# Fitting an antibody to transcription elongation factor 1 homolog

A protein surface that mixes hydrocarbon side chains with charged and polar groups poses a chemical problem: a binder must shield the former from water while leaving the latter with suitable partners. The strands and loops of eukaryotic transcription elongation factor 1 homolog presented such a surface to an antibody Fv.

Target: MGKRKSRAKPVKRMEQKVPTTFDCPFCNHEKAVDCKIDKDTSIGSIRCRVCNESYQMITNYLSEPIDVYSEWIDQCEAANQ

Starting Fv: VH: QVQLQESGPGLVKPSETLSLTCTVSGFSISGYLWHWVRQAPGKGLEWLGVIHHSGSTLYNTPFTSRLTISVDTSKNQFSLKLSSVTAADTAVYYCARDDDDYFDHWGQGTLVTVSS VL: EIVLTQSPDFQSVTPKEKVTITCRASQSVGDKLHWYQQKPDQSPKLLIKHVSESVSGIPSRFSGSGSGTDFTLTINSLEAEDAATYYCQQMKRLPPTFGQGTKLEIK

Computed backbone of the complex, before any changes:
Amino acid sequence: MGKRKSRAKPVKRMEQKVPTTFDCPFCNHEKAVDCKIDKDTSIGSIRCRVCNESYQMITNYLSEPIDVYSEWIDQCEAANQ
Amino acid sequence: QVQLQESGPGLVKPSETLSLTCTVSGFSISGYLWHWVRQAPGKGLEWLGVIHHSGSTLYNTPFTSRLTISVDTSKNQFSLKLSSVTAADTAVYYCARDDDDYFDHWGQGTLVTVSS
Amino acid sequence: EIVLTQSPDFQSVTPKEKVTITCRASQSVGDKLHWYQQKPDQSPKLLIKHVSESVSGIPSRFSGSGSGTDFTLTINSLEAEDAATYYCQQMKRLPPTFGQGTKLEIK
């Protein structure tokens, strides 16, 4: 907390944010999948820009884009078994 | 073609539980959000709640103590139970698919009348 | 909760006329504003999504416009089959809400 805060300036700080872009599990294009979590509705959505495959889920205030992606990956793996 | 169809008793006695099932055909219930919306006779549309295939739900605040939405992925169905009904719960009940914050497919609707 | 107020509540219209229905939101809904048509004894049918985006299978005479809190559904050259009740709907915040409806009848 303090270490990161003391290093970061508003204009120059490189912020290590949770990623919102991921590789597509259907078409395997790198960083082709975008995730959005809408805090006003508690709905997370994820979609591939290349193949248009998508997934939605209900989120809570602790949810991060990686959580939506991980659930989508788990659903894809379950369908392949 | 994606189709949604509501089913259940059309007449429910006051204080009992209204129970409906939405059967989804032509598409898997996974990957989308599934909603219940109702319309009292001659009135507008009222959102009740939403379910995800994992079982996660969100309910409209006035209904949180009486409403249960559930899903059965093996049957490609989701269901609604509304307990302690009154005449105010008389309405046409619709199930609907949410595909990016709009309802792109609706069931035909089923009228449920709450009466002795 | 976000209240959507439509105007007018009712309008009697002549075929071939241009019809405008407005929807005002009590707070900004961004682009999460959609339009539905409901004919008597039928379920709602999606007409316009995200303010102005077309929907497959919907006649091109239907269009939407607006931003923020003020939105408009336009029917350019009304057909007799367009007699119905029209609803706007927002998904910016839970609960999703609908306008009170605008009923169009043919003269």

All structures and binding outcomes here were computed, and none was measured. Binder residues carry the prefix VH or VL, and numbering runs sequentially along each chain instead of following an antibody scheme. Each variant was built from, and compared with, the best design so far, called the template. The starting Fv had no reliably modelled position on the target.

## The loops lining the combining site

The first variant combined VH V50W/D100L with VL M91L/L94Y, and the predicted outcome was a loss of affinity. These substitutions added aromatic rings to CDR-H2 and CDR-L3 and removed a charge from CDR-H3. Neither complex was well defined, so contacts could not explain the loss.

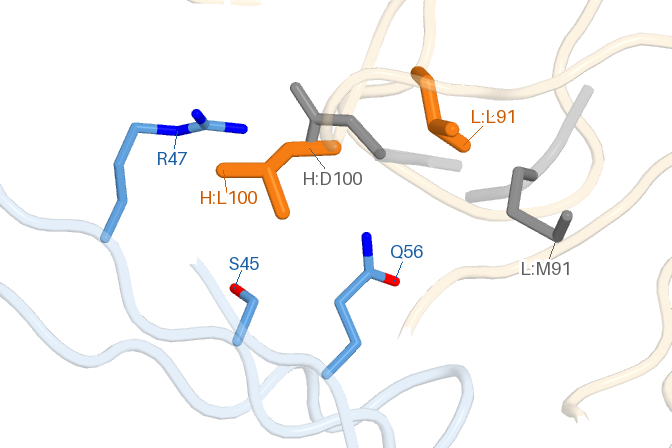
VH D100L and VL M91L with target S45, R47 and Q56; close-ups show old side chains in gray, new ones in orange and target residues in blue. Dashes in these pictures mark polar contacts in a single prediction; some don't hold up in repeat predictions, and the text doesn't count them.

With VL K32R in CDR-L1, the binder was expected to bind about as tightly as before. Arginine preserved the positive charge and formed a salt bridge with target D38, but this brought no clear advantage, and the template kept its lysine.

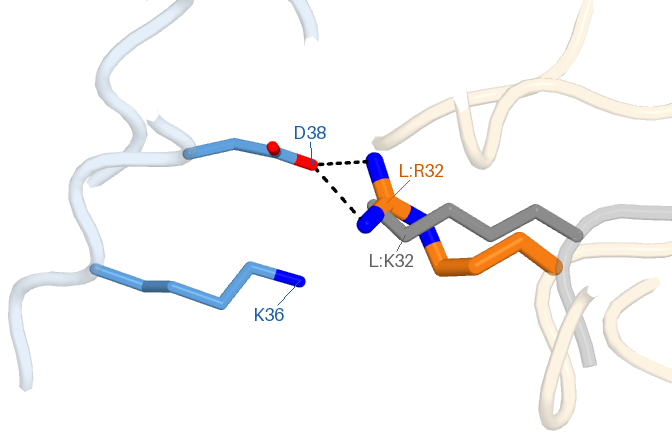
VL K32R with target K36 and D38.

When VH G31L/L33M/H53L/L58Y was introduced, predicted binding declined. This remodelling of CDR-H1 and CDR-H2 left the placement of the Fv uncertain, and no single substitution could be blamed.

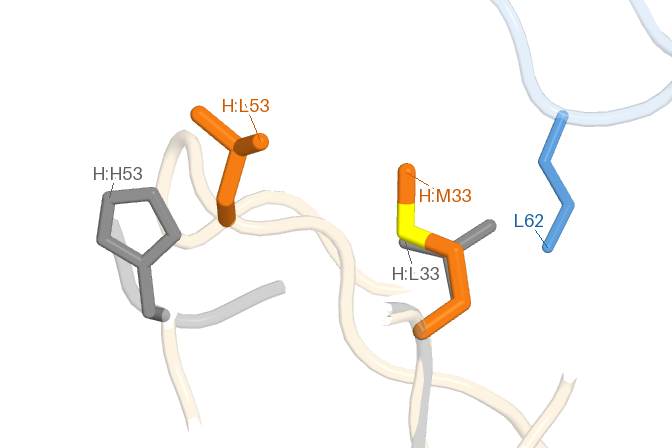
VH L33M/H53L with target L62, the old binder superimposed on the new pose.

The computed consequence of VH L58Q for complex formation was a loss. An amide replaced a hydrocarbon side chain in CDR-H2, but there was no dependable structure from which to infer a cause.

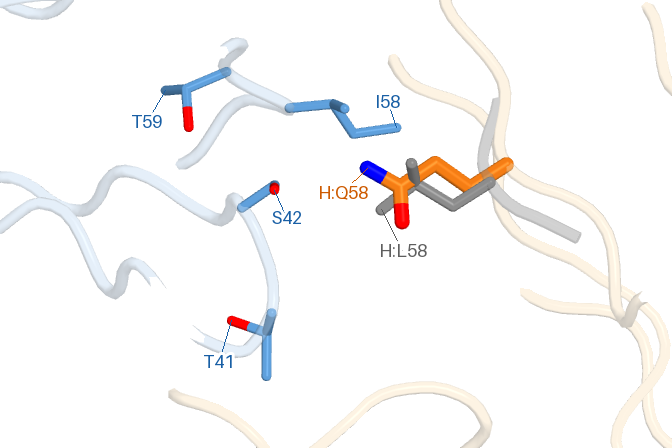
VH L58Q with target T41, S42, I58 and T59.

Carrying VH L33W/D99T and VL R93K/L94F, the Fv was predicted to bind more loosely. These changes to CDR-H1, CDR-H3 and CDR-L3 again yielded no convincing binding mode. The starting design remained the template.

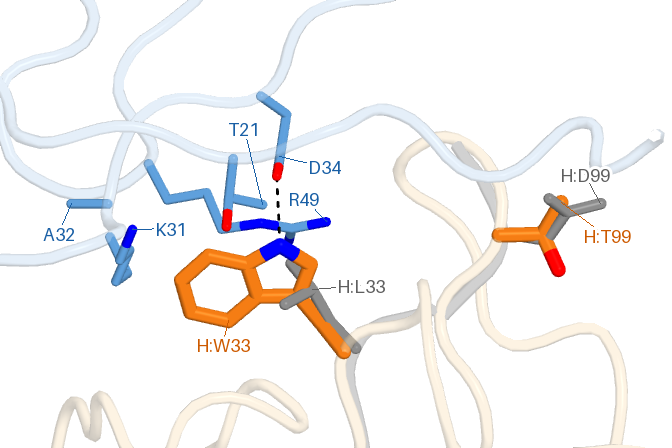
VH L33W/D99T with target T21, K31, A32, D34 and R49, the old binder superimposed on the new pose.

## The surface around target T41 and I43

For VL M91F, the prediction was a gain of affinity. The Fv now took up a defined position, with the new CDR-L3 ring resting against target T41 and I43. A rigid, flat ring plausibly covered the threonine methyl group and the isoleucine better than flexible methionine could. This variant became the template.

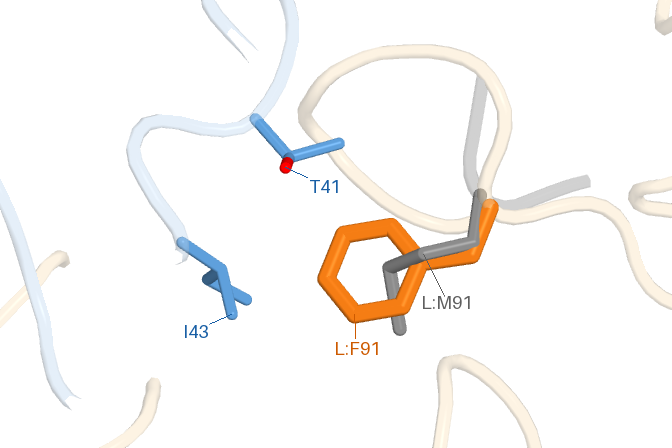
VL M91F with target T41 and I43.

With VH D101Y in CDR-H3, the binder was expected to bind more tightly. The aspartate had made no persistent contact, whereas tyrosine lay against target T41 and I43 and hydrogen-bonded to target D38 and T41. Elsewhere, the VH D100 backbone gained a hydrogen bond to target Q56, while VH H53 lost its packing against target Y55.

Tyrosine probably suited this mixed patch because it offered both a nonpolar face and a hydroxyl group. Removing a negative charge near target D38 may also have helped. The substitution was carried forward.

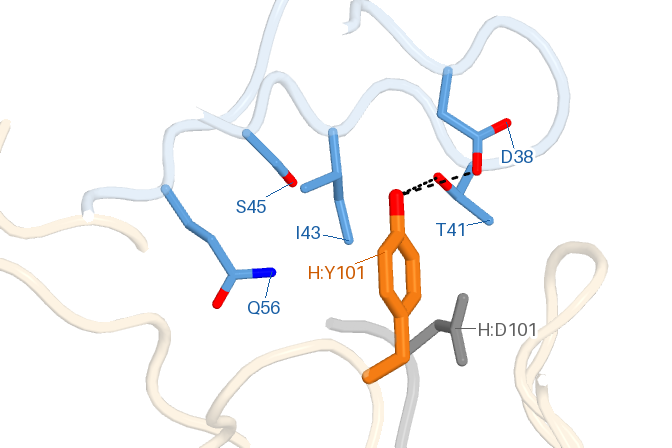
VH D101Y with target D38, T41, I43, S45 and Q56.

## The heavy-chain contact surface

When VH S56V entered the template, modelled binding declined. Both serine and valine at this CDR-H2 position touched target I58, so the added hydrocarbon found no new partner. VH D99 gained a salt bridge with target R47, and VH L58 lost contact with target S42, but these shifts did not clearly explain the decline. Serine was retained.

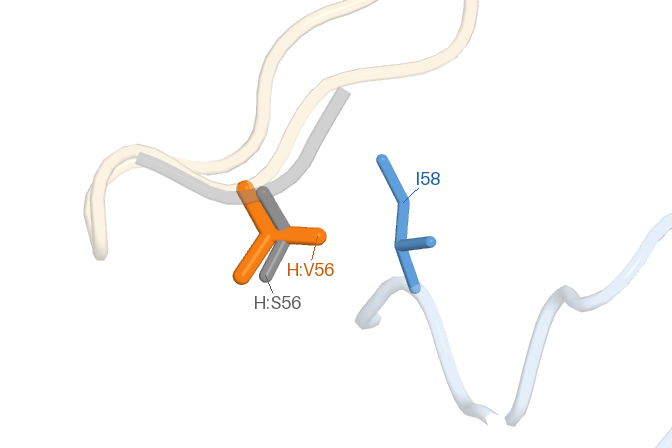
VH S56V with target I58.

VH S30I made essentially no difference to predicted complex formation. In CDR-H1, serine had only grazed target Q75, and isoleucine settled more fully against it. The shifts at VH D99 and VH L58 seen in the preceding variant recurred, suggesting that they alone had not caused its loss. The template was unchanged.

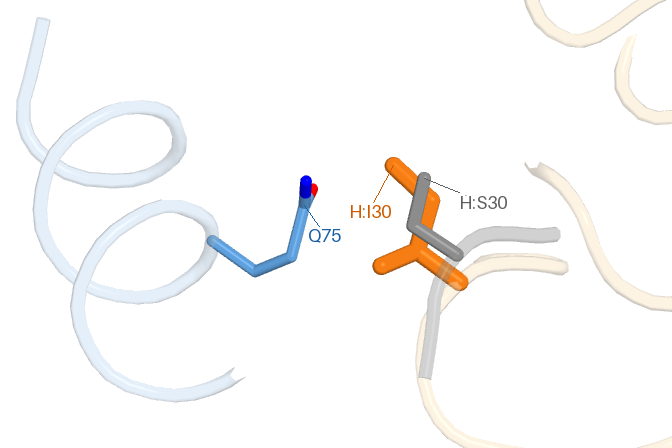
VH S30I with target Q75.

Once VH Y101S was made, the Fv was predicted to hold the target more loosely. Serine lost the hydrogen bonds to target D38 and T41 and the packing against target T41 and I43. New contacts from VH S30 to target Q75 and from VH D99 to target R47 did not compensate. A hydroxyl apparently achieved little without the reach and surface of the ring, and tyrosine stayed.

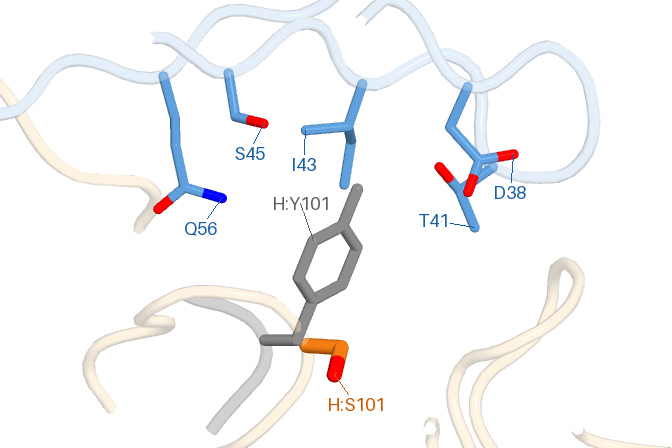
VH Y101S with target D38, T41, I43, S45 and Q56.

## CDR-H1 and its surroundings

For VH S30K, the predicted outcome was no appreciable change in affinity. Lysine, like serine, merely brushed target Q75, and it was not adopted. The similar results for small, hydrophobic and charged side chains suggested a tolerant position at the rim.

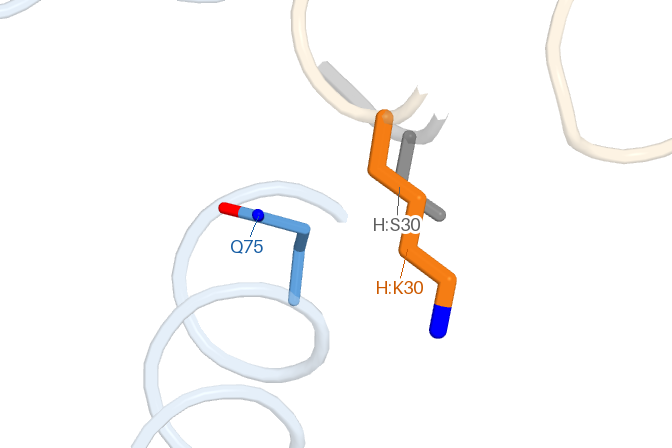
VH S30K with target Q75.

With VH L33I, the binder was expected to bind far less tightly. Leucine had nestled against target I43, Q56 and M57, but with its isomer the complex could no longer be modelled reliably. Because the two residues are similarly hydrophobic, shape was the likely cause: isoleucine branches closer to the backbone and may not have fitted the same space.

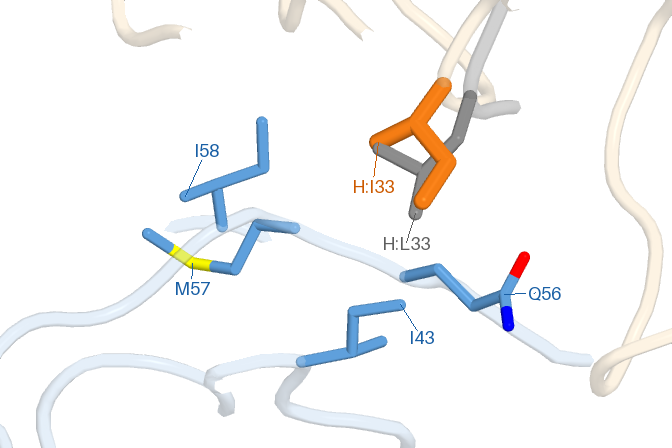
VH L33I with target I43, Q56, M57 and I58.

When VH G31Q was introduced, computed binding held roughly steady. A glancing contact with target Y55 gave way to an equally marginal one with target S54. The added side chain seemed to find little to engage, and glycine remained.

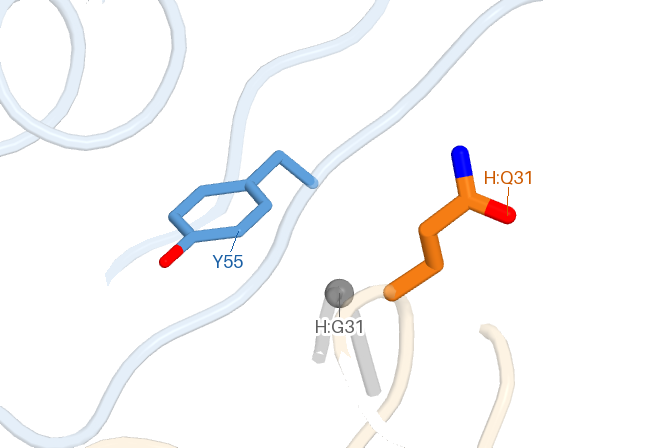
VH G31Q with target Y55.

The predicted consequence of VH S30R/L33I/D100S with VL F91L was a large loss. No trustworthy pose remained. In the template, VH D100 had formed a salt bridge with target R47, VL F91 had covered target T41 and I43, and VH L33 had met target I43, Q56 and M57. VH L33I had been very damaging alone and might have sufficed here, so the other substitutions could not be judged. The template stood.

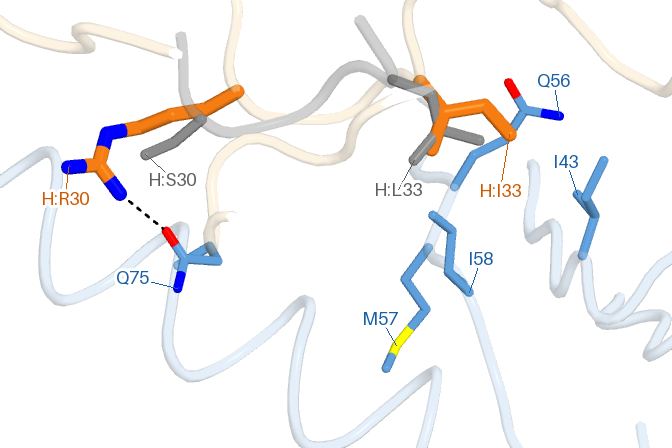
VH S30R/L33I with target I43, Q56, M57, I58 and Q75.

## The strand around target Q56 and its flanks

Once VH H53Q/L58Q/D98L and VL K32R were introduced together, the Fv was predicted to bind more tightly. In CDR-H2, VH Q53 hydrogen-bonded to target Q75, whereas histidine had bonded to target Y55. VH Q58 kept leucine's contact with target I58 but not with target S42. In CDR-H3, VH D98 had scarcely reached target I43 and Q56, and its leucine replacement bonded to Q56 through the backbone. VL K32 had sat near the like charge of target K36, whereas arginine paired with target D38.

Elsewhere, VH G31 gained a backbone-to-backbone hydrogen bond with target Q56, VH V50 met target I58, and VH Y101 lost its hydrogen bond to target T41. Better charge pairing and a closer fit along the strand may explain the gain, but no substitution could be credited individually. Indeed, in the starting design, VL K32R alone had been about neutral and VH L58Q alone unfavorable. All four were retained.

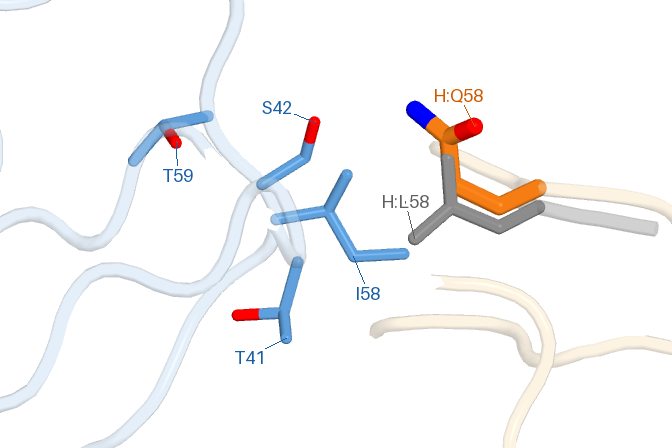
VH L58Q with target T41, S42, I58 and T59.

## The assembled interface

This last variant was the best overall, differing from the start by VH H53Q/L58Q/D98L/D101Y and VL K32R/M91F. Its predicted binding was far better than that of the starting Fv, although confidence in the modelled interface was only moderate.

Final Fv: VH: QVQLQESGPGLVKPSETLSLTCTVSGFSISGYLWHWVRQAPGKGLEWLGVIHQSGSTQYNTPFTSRLTISVDTSKNQFSLKLSSVTAADTAVYYCARLDDYYFDHWGQGTLVTVSS VL: EIVLTQSPDFQSVTPKEKVTITCRASQSVGDRLHWYQQKPDQSPKLLIKHVSESVSGIPSRFSGSGSGTDFTLTINSLEAEDAATYYCQQFKRLPPTFGQGTKLEIK

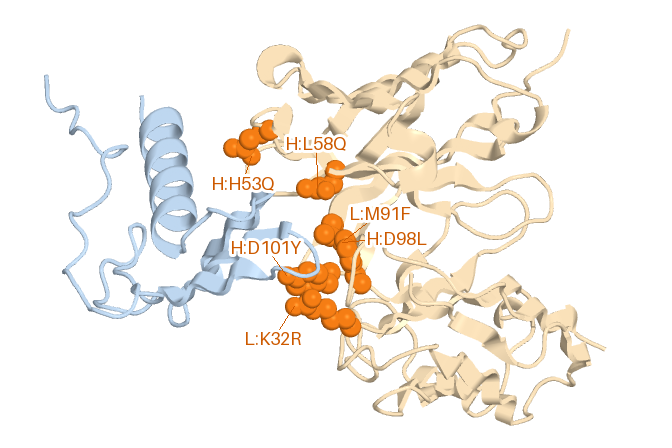
The final complex, with the target in pale blue, the binder in pale orange and side chains that differ from the start as orange spheres.

The predictions favored aromatic rings over target T41 and I43: phenylalanine at VL 91 and tyrosine at VH 101, the latter also hydrogen-bonding to target D38. They strongly favored leucine over isoleucine at VH 33, against target I43, Q56 and M57.

In the best model, VL R32 and VL R93 supplied positive partners for target D38 and D40. VH H52 and the backbones of VH G31, L98 and D100 hydrogen-bonded to target Q56, while CDR-H2 side chains gathered around target I58. The separate contributions of these contacts were not established.

Larger side chains at VH 30 and VH 31 offered no predicted benefit. The choices the models disfavored were the β-branched isoleucine at VH 33 and valine at VH 56, and a short polar residue in place of the ring at VH 101.